# Shaping a minibinder for the toxin ParE1/3/4

The target is ParE1/3/4 from Falsiroseomonas, a member of a family of bacterial toxins. Its site spans helices and neighboring strands, where nonpolar side chains lie among charged ones.

Target sequence: MLRLRFFPAAIADLVDTRAYVADHRPASAGPLVDRLIDRVRLLADHPDAGERLPRLGPGVRRLTEAPYVILYRTTAEEVQVLRILHGARRITRRALPPG

Starting 66-residue minibinder: MKELIEQLAELAENDPEYGSFEELFETYQKLEKDPGLTEEDKKALAEFYAELEKQFPEEIKEVENQ

Co-folded model of the target and the binder:
């Protein structure tokens, strides 16, 4: 079981997602964010669950919780949650936090 | 959200390469404006800000003067 760490950008993404969903479907915003967090927590036990994205960097993977995509990176010591993005958004190296 | 905010404070204290002041403060500002925070979340957020003041005193002075 690896240590799970959320990068600042991923936490900001959750806040943005909560705000977006609250504006469109208010009753769904809390449950959606809870579901995303719970999905991410499972990565500590299952770091290989996501699809490899080697073009974005070593260890980078994505896990889909539709319509959202969780971008994360695994190291020997931890699972690093880099971004949580709506699936229609483009995913490039610039979308990842430094480090 | 409380646990995630606590991680931000830990990053500010221990892992500067994981988050610049700009990234941490931007995330703080978004959290501060989030109407969905519980009282526990707000307590954790205040502790995060205190850690930002400790780790980035000059940067905090700059934003507080604006």
């Amino acid at each position: 079981m690896l240590r799970l760490r959320f990068f600042p950008a991923a936490i900001a993404d959750l806040v943005d997602t909560r705000a977006y969903v609250a504006d469109h479907r208010p009753a769904s915003a809390g449950p959606l964010v809870d579901r995303l967090i719970d999905r991410v927590r499972l990565l500590a036990d299952h770091p290989d669950a996501g699809e490899r994205l080697p073009r974005l960097g070593p260890g980078v993977r994505r896990l889909t919780e539709a319509p959202y995509v969780i971008l994360y990176r695994t190291t020997a010591e931890e699972v690093q949650v880099l971004r949580i993005l709506h699936g229609a958004r483009r995913i490039t190296r610039r979308a990842l936090p430094p480090g | 959200m409380k646990e995630l905010i606590e991680q931000l404070a830990e990053l500010a204290e221990n892992d500067p390469e994981y988050g610049s002041f700009e990234e941490l403060f931007e995330t703080y500002q978004k959290l501060e404006k989030d109407p969905g925070l519980t009282e526990e979340d707000k307590k954790a957020l205040a502790e995060f800000y205190a850690e930002l003041e400790k780790q980035f005193p000059e940067e905090i002075k700059e934003v507080e003067n604006q």

Every structure and binding effect described here is computed, and nothing has been measured. Each step mutates the baseline, the best binder so far.

## Step 1

What happens when we change leucine 11 to isoleucine? Predicted binding is improved, and this becomes the baseline. In the binder's first helix, leucine touches target Arg5 and Pro8, while isoleucine keeps only Pro8. Its branched shape may fit better, but the contacts alone do not explain the gain.

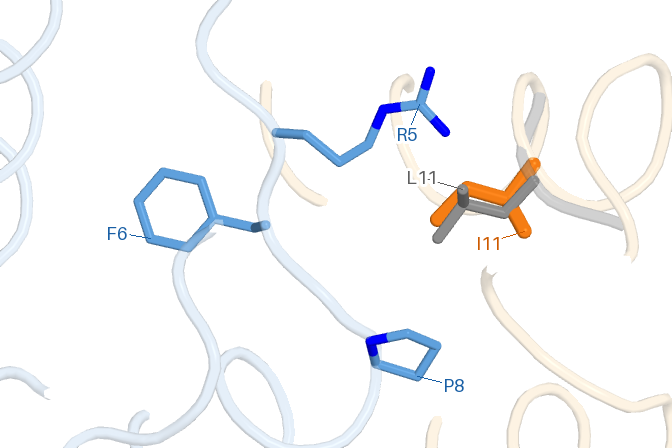
Leucine 11 (gray) to isoleucine (orange), with target Arg5, Phe6 and Pro8 (blue). Each close-up shows one of several predicted models, with close polar atoms joined by dashes; a bond that most other predictions lack is treated as absent in the text.

## Step 2

How does a charge reversal, aspartate 34 to arginine, fare? The predicted loss is large. This loop aspartate rests against target Val15 and forms a salt bridge with target Arg18, whereas the variant has no reliable placement. Repulsion between the two arginines is a likely cause.

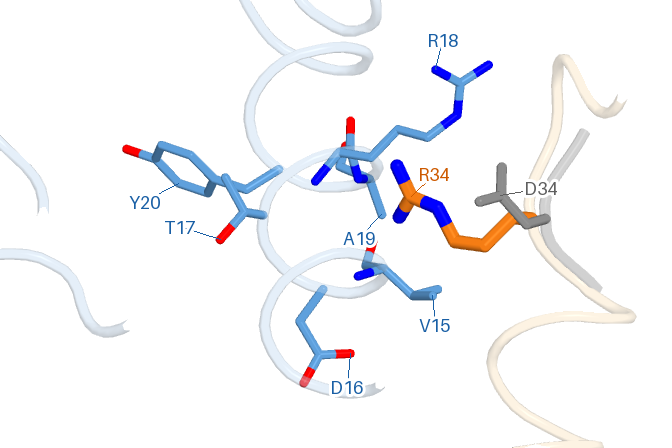
Aspartate 34 to arginine, overlaid on the earlier pose near target Val15 and Arg18.

## Step 3

What about glutamate 23 to leucine with lysine 30 to tyrosine? Predicted binding is greatly reduced. In the binder's second helix, Glu23 touches target Pro98, and Lys30 lies across target Ala12 and Val15 to pair with Asp16. Both binder charges disappear, and no dependable complex emerges, though either mutation could be responsible.

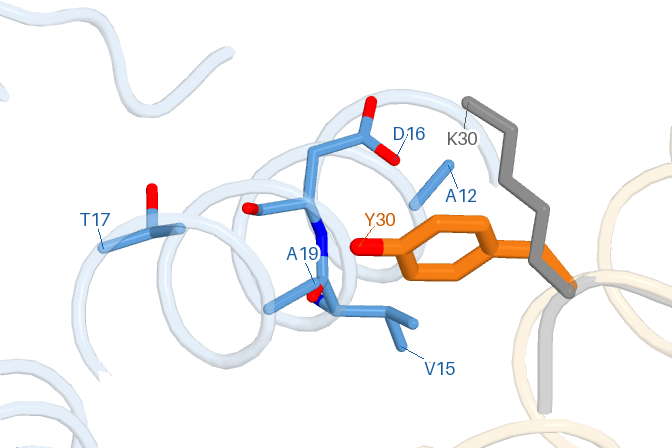
Lysine 30 to tyrosine, overlaid on the earlier pose near target Ala12, Val15 and Asp16.

## Step 4

Suppose we change leucine 8 to phenylalanine and lysine 30 to arginine? A large predicted loss follows, with the binder's position uncertain. Binder Leu8 sits against target Pro8 and Ile11, where a ring may be too bulky. Arginine retains the charge that pairs with target Asp16, so keeping that charge is not enough here.

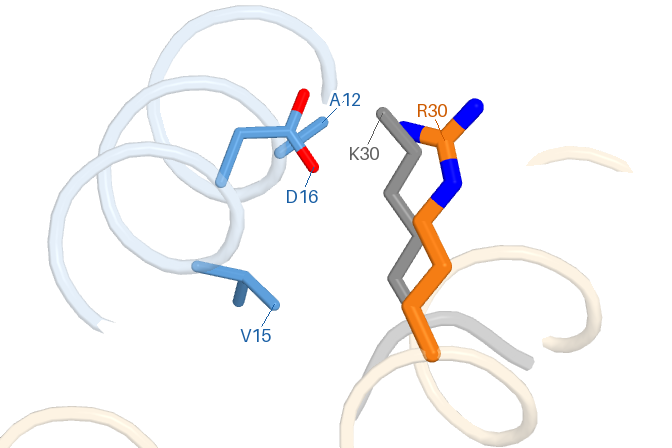
Lysine 30 to arginine, with target Ala12, Val15 and Asp16.

## Step 5

What does leucine 31 to phenylalanine do? Predicted binding is essentially unchanged, and the baseline stays. From the second helix, the ring keeps leucine's contact with target Val15 and also reaches target Ile11. Elsewhere, binder Met1 gains a contact with Val15 as binder Asp34 loses one. A wider nonpolar contact need not bring a net benefit.

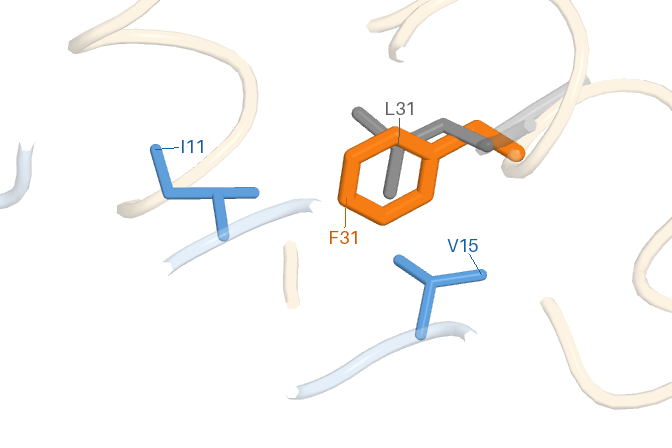
Leucine 31 to phenylalanine, with target Ile11 and Val15.

## Step 6

And leucine 4 to aspartate with leucine 24 to phenylalanine? Predicted binding falls sharply, leaving no trustworthy pose. Binder Leu4 nestles among target Phe6, Ile11 and Ile37, while binder Leu24 meets target Pro8. Burying a charge in that greasy patch is probably costly, although the added ring may contribute.

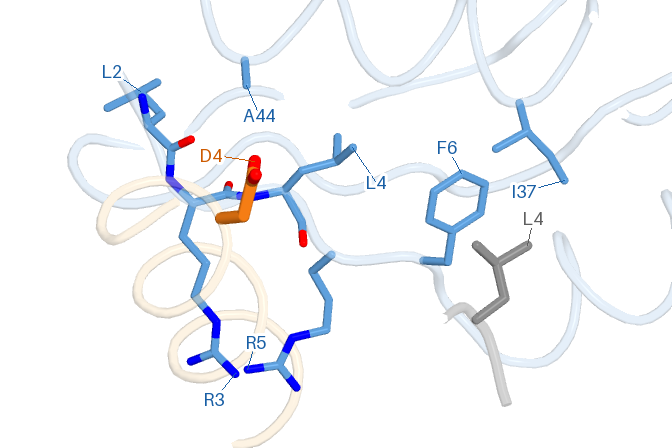
Leucine 4 to aspartate, overlaid on the earlier pose near target Phe6 and Ile37.

## Step 7

What comes of glutamate 23 to leucine with lysine 30 to phenylalanine? The result is a large predicted loss, without a reliable complex. Phenylalanine cannot reproduce lysine's salt bridge to target Asp16. Yet this step shares step 3's mutation beside target Pro98, so the two effects remain entangled.

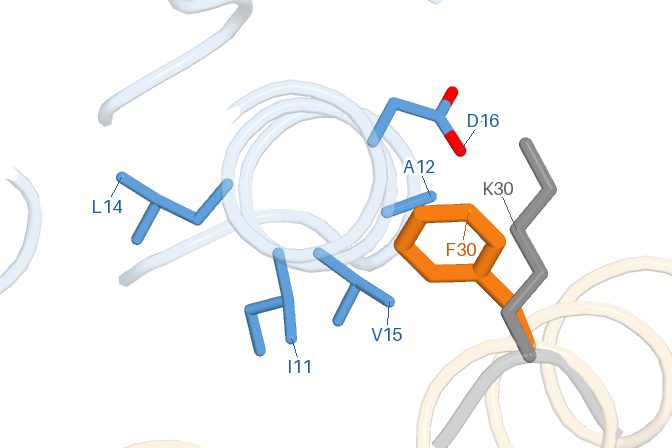
Lysine 30 to phenylalanine, overlaid on the earlier pose near target Ala12, Val15 and Asp16.

## Step 8

What if we combine glutamine 7 to glutamate, threonine 27 to valine and glycine 36 to asparagine? We get a predicted gain, and all three enter the baseline.

Binder Gln7 hydrogen-bonds to the backbone of target Leu4 and Phe6. Glutamate keeps the Phe6 bond, touches target Ile11 and forms a salt bridge with target Arg5. Binder Val27 gives up threonine's hydrogen bond to the target's Pro8 backbone but makes nonpolar contact with Pro8 and Ala12. Binder Asn36 preserves glycine's backbone bond to target Arg18, and target Val15 exchanges binder Asp34 for Met1. Charge pairing and packing may both help, but no mutation is isolated.

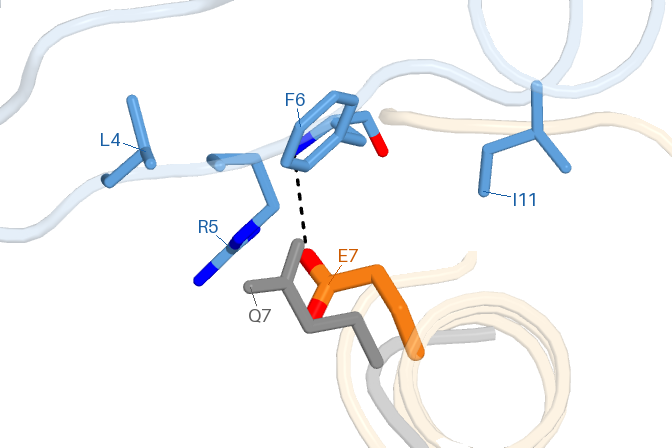
Glutamine 7 to glutamate, with target Leu4, Arg5, Phe6 and Ile11.

## Step 9

How do leucine 8 to tryptophan and tyrosine 18 to tryptophan fare? Predicted binding is much reduced, and the pose becomes uncertain. Binder Tyr18, in a loop, lies against target Arg5 and Phe7 and hydrogen-bonds to target Glu78 and Gln80. Tryptophan lacks its hydroxyl, while at binder position 8 it may crowd target Pro8 and Ile11.

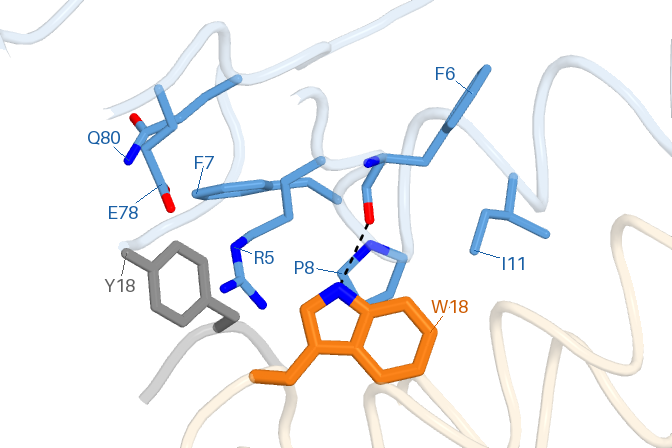
Tyrosine 18 to tryptophan, with target Arg5, Phe7, Glu78 and Gln80.

## Step 10

What follows from methionine 1 to glutamine? This single mutation brings a large predicted loss. The binder's first residue touches target Val15 in the baseline, and the variant cannot be placed with confidence. Glutamine is similar in length but polar, suggesting that nonpolar character matters here.

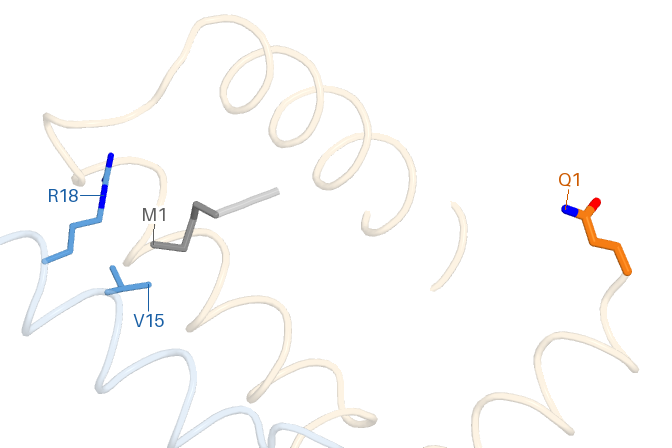
Methionine 1 to glutamine, overlaid on the earlier pose near target Val15 and Arg18.

## Step 11

What about leucine 8 to tyrosine with aspartate 34 to serine? Predicted binding drops steeply, and no convincing complex remains. Serine cannot form the salt bridge to target Arg18, and tyrosine may crowd target Pro8 and Ile11. All three rings tried at binder position 8 accompany losses, though always alongside another mutation.

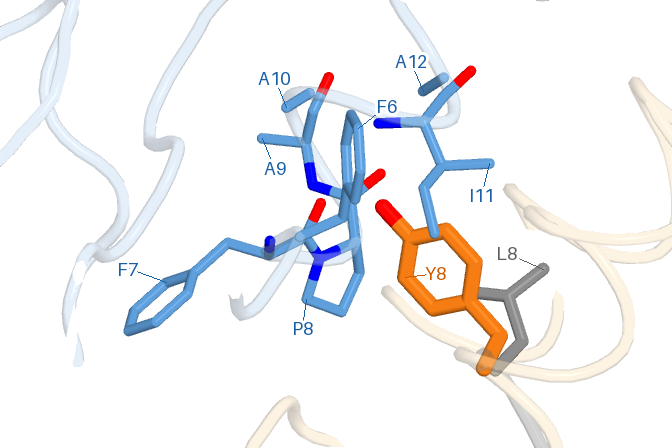
Leucine 8 to tyrosine, overlaid on the earlier pose near target Pro8 and Ile11.

## Step 12

Suppose we change glutamate 10 to tyrosine, aspartate 15 to isoleucine and tyrosine 18 to alanine? Predicted binding is reduced. Binder position 10 makes no lasting contact either way. Position 15 loses its salt bridge to target Arg5, and position 18 loses its hold on target Arg5, Phe7, Glu78 and Gln80. Releasing the target's strands plausibly explains the decline.

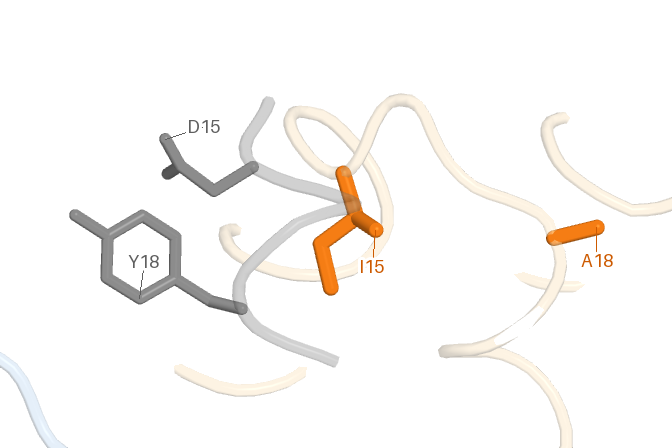
Tyrosine 18 to alanine and aspartate 15 to isoleucine, with the old binder overlaid on the new pose and no target residue near enough to draw.

## Step 13

Where do leucine 4 to alanine, glutamate 23 to aspartate and leucine 24 to valine lead? They give a large predicted loss and an unreliable pose. Each side chain shortens, so position 4 may fall short of target Phe6, Ile11 and Ile37, position 23 of target Pro98, and position 24 of target Pro8.

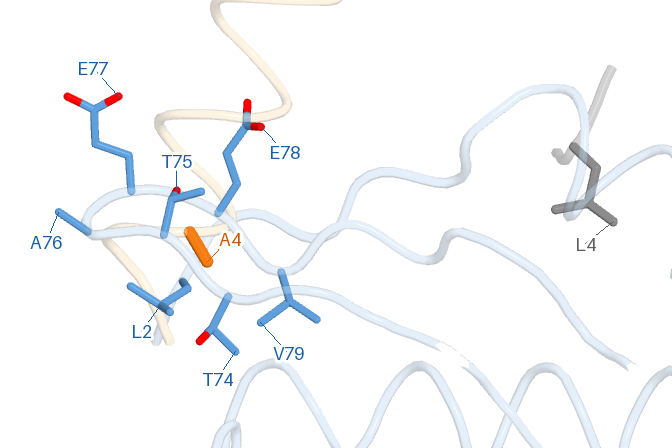
Leucine 4 to alanine, overlaid on the earlier pose, with target Leu2 and Thr74 through Val79.

## Step 14

What happens with methionine 1 to isoleucine and leucine 37 to glutamine? There is a predicted loss. Binder residue 1 shifts from target Val15 to Arg18, while loop residue 37 only grazes Arg18 before and after. Read with step 10, this suggests that methionine's flexible shape matters as well as its greasiness, though the second mutation clouds the comparison.

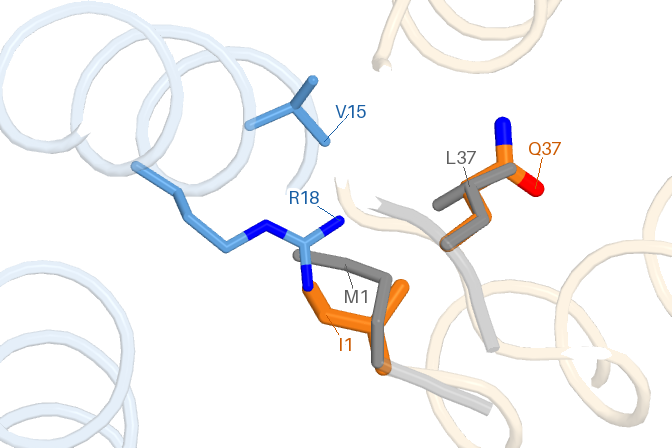
Methionine 1 to isoleucine and leucine 37 to glutamine, with target Val15 and Arg18.

## Step 15

And tyrosine 18 to aspartate, glutamate 23 to glutamine and leucine 31 to tyrosine? Predicted binding is severely reduced, with no dependable placement. Aspartate removes the ring beside target Phe7 and may repel target Glu78. The other mutations remove a charge near target Pro98 and add a hydroxyl near target Val15, so the blame may be shared.

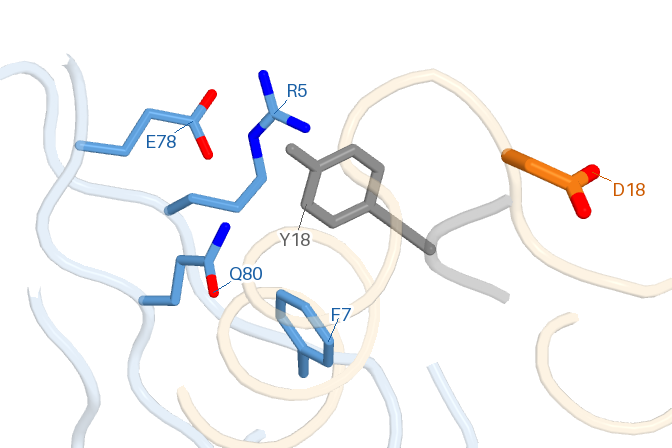
Tyrosine 18 to aspartate, overlaid on the earlier pose near target Arg5, Phe7, Glu78 and Gln80.

## Step 16

What do aspartate 15 to glutamate and aspartate 34 to asparagine do? Together they reduce predicted binding. Binder Glu15 keeps the salt bridge to target Arg5, but neutral Asn34 loses the one to target Arg18 and merely brushes target Val15 and Ala19. That missing charge pair is the likelier cause.

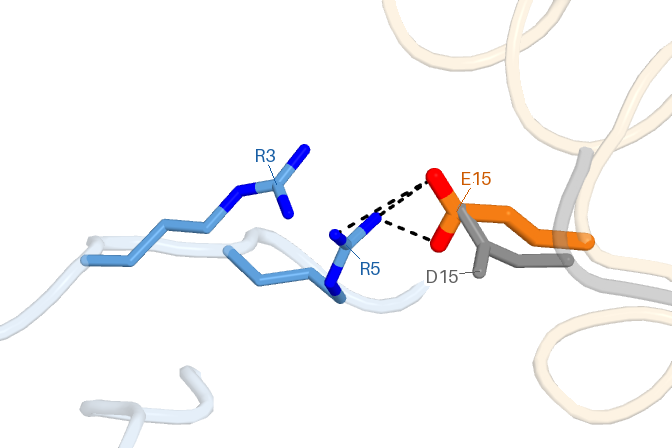
Aspartate 15 to glutamate, with target Arg3 and Arg5.

## Step 17

How about glutamate 10 to aspartate with aspartate 15 to glutamate? Predicted binding holds about level, so the baseline stays. Binder position 10, previously unengaged, now pairs with target Arg5, while Glu15 moves its salt bridge to target Arg3. The acids facing this strand appear able to trade partners at little cost.

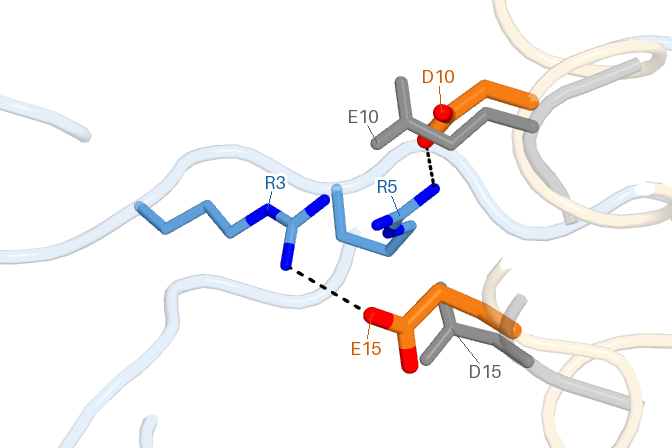
Aspartate 15 to glutamate and glutamate 10 to aspartate, with target Arg3 and Arg5.

## Step 18

What results from glutamate 3 to glycine, tyrosine 18 to leucine and asparagine 36 to glutamate? The predicted loss is large. Binder position 3 loses its salt bridge to target Arg41. Binder Leu18 still touches target Arg5 and Phe7 but lacks tyrosine's hydrogen bonds, and Glu36 only skims target Arg18. Binder Glu7 also loses its salt bridge and hydrogen bond, suggesting a widespread loosening.

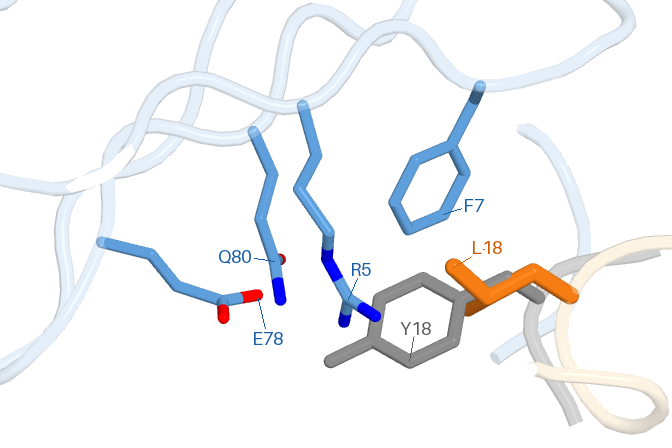
Tyrosine 18 to leucine, with target Arg5, Phe7, Glu78 and Gln80.

## Step 19

What if leucine 31 to phenylalanine comes with aspartate 41 to glutamate? Predicted binding is improved, and both are kept. Binder Phe31 again spans target Ile11 and Val15. In the third helix, the longer Glu41 forms a salt bridge with target Arg18, where aspartate has no lasting contact. Binder Met1 also gains target Leu14 and Val33, although Asn36 loses its backbone bond and Leu24 leaves target Pro8. Phenylalanine alone makes little difference in step 5, on an earlier baseline, so the gain may come from glutamate or from the combination.

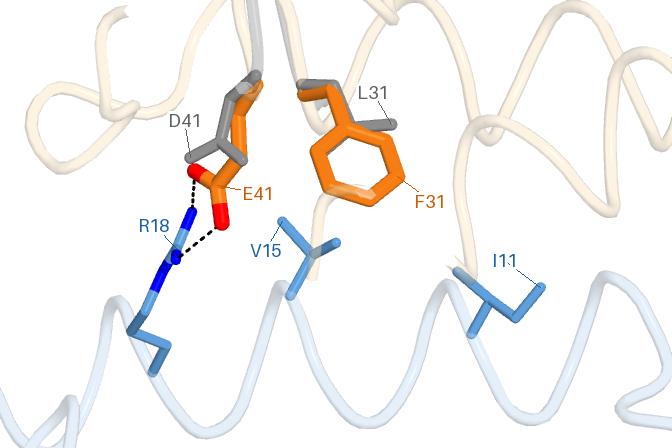
Leucine 31 to phenylalanine and aspartate 41 to glutamate, with target Ile11, Val15 and Arg18.

## What this target wants

The best design carries the mutations of steps 1, 8 and 19. Its predicted binding is greatly improved over the start, and its interface is modelled with confidence.

Final sequence: MKELIEELAEIAENDPEYGSFEELFEVYQKFEKDPNLTEEEKKALAEFYAELEKQFPEEIKEVENQ

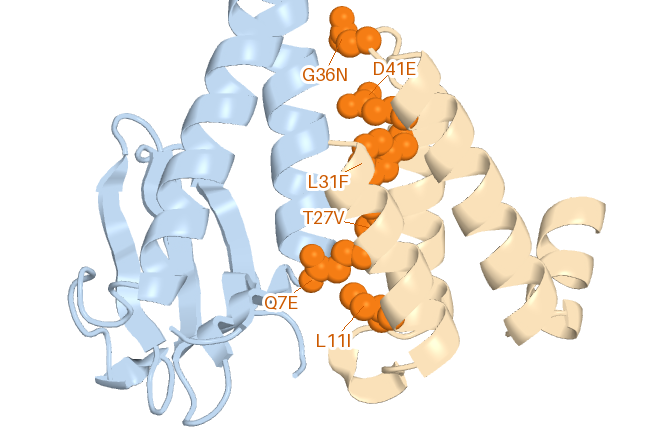
The final complex, with the target pale blue, the binder pale orange and the mutated side chains as orange spheres.

The predictions favor a nonpolar center over target Phe6, Pro8, Ile11, Ala12 and Val15. The binder supplies it with flexible Met1, aliphatic Leu4, Leu8, Ile11 and Val27, and aromatic Phe31.

Around that center, they favor complementary charges: binder Glu3 for target Arg41, Asp15 for target Arg5, Asp34 and Glu41 for target Arg18, and Lys30 for target Asp16. Along the strands, binder Glu7 bonds to the target's Phe6 backbone, and Tyr18 offers both a ring for target Phe7 and a hydrogen bond for target Glu78.

The clearest things to avoid are arginine at binder position 34 and glutamine at position 1. With less certainty, because the mutations come in groups, the predictions also disfavor neutralizing Asp34, placing rings at 8 or 30, shrinking or charging Leu4, and replacing Tyr18 or Glu23.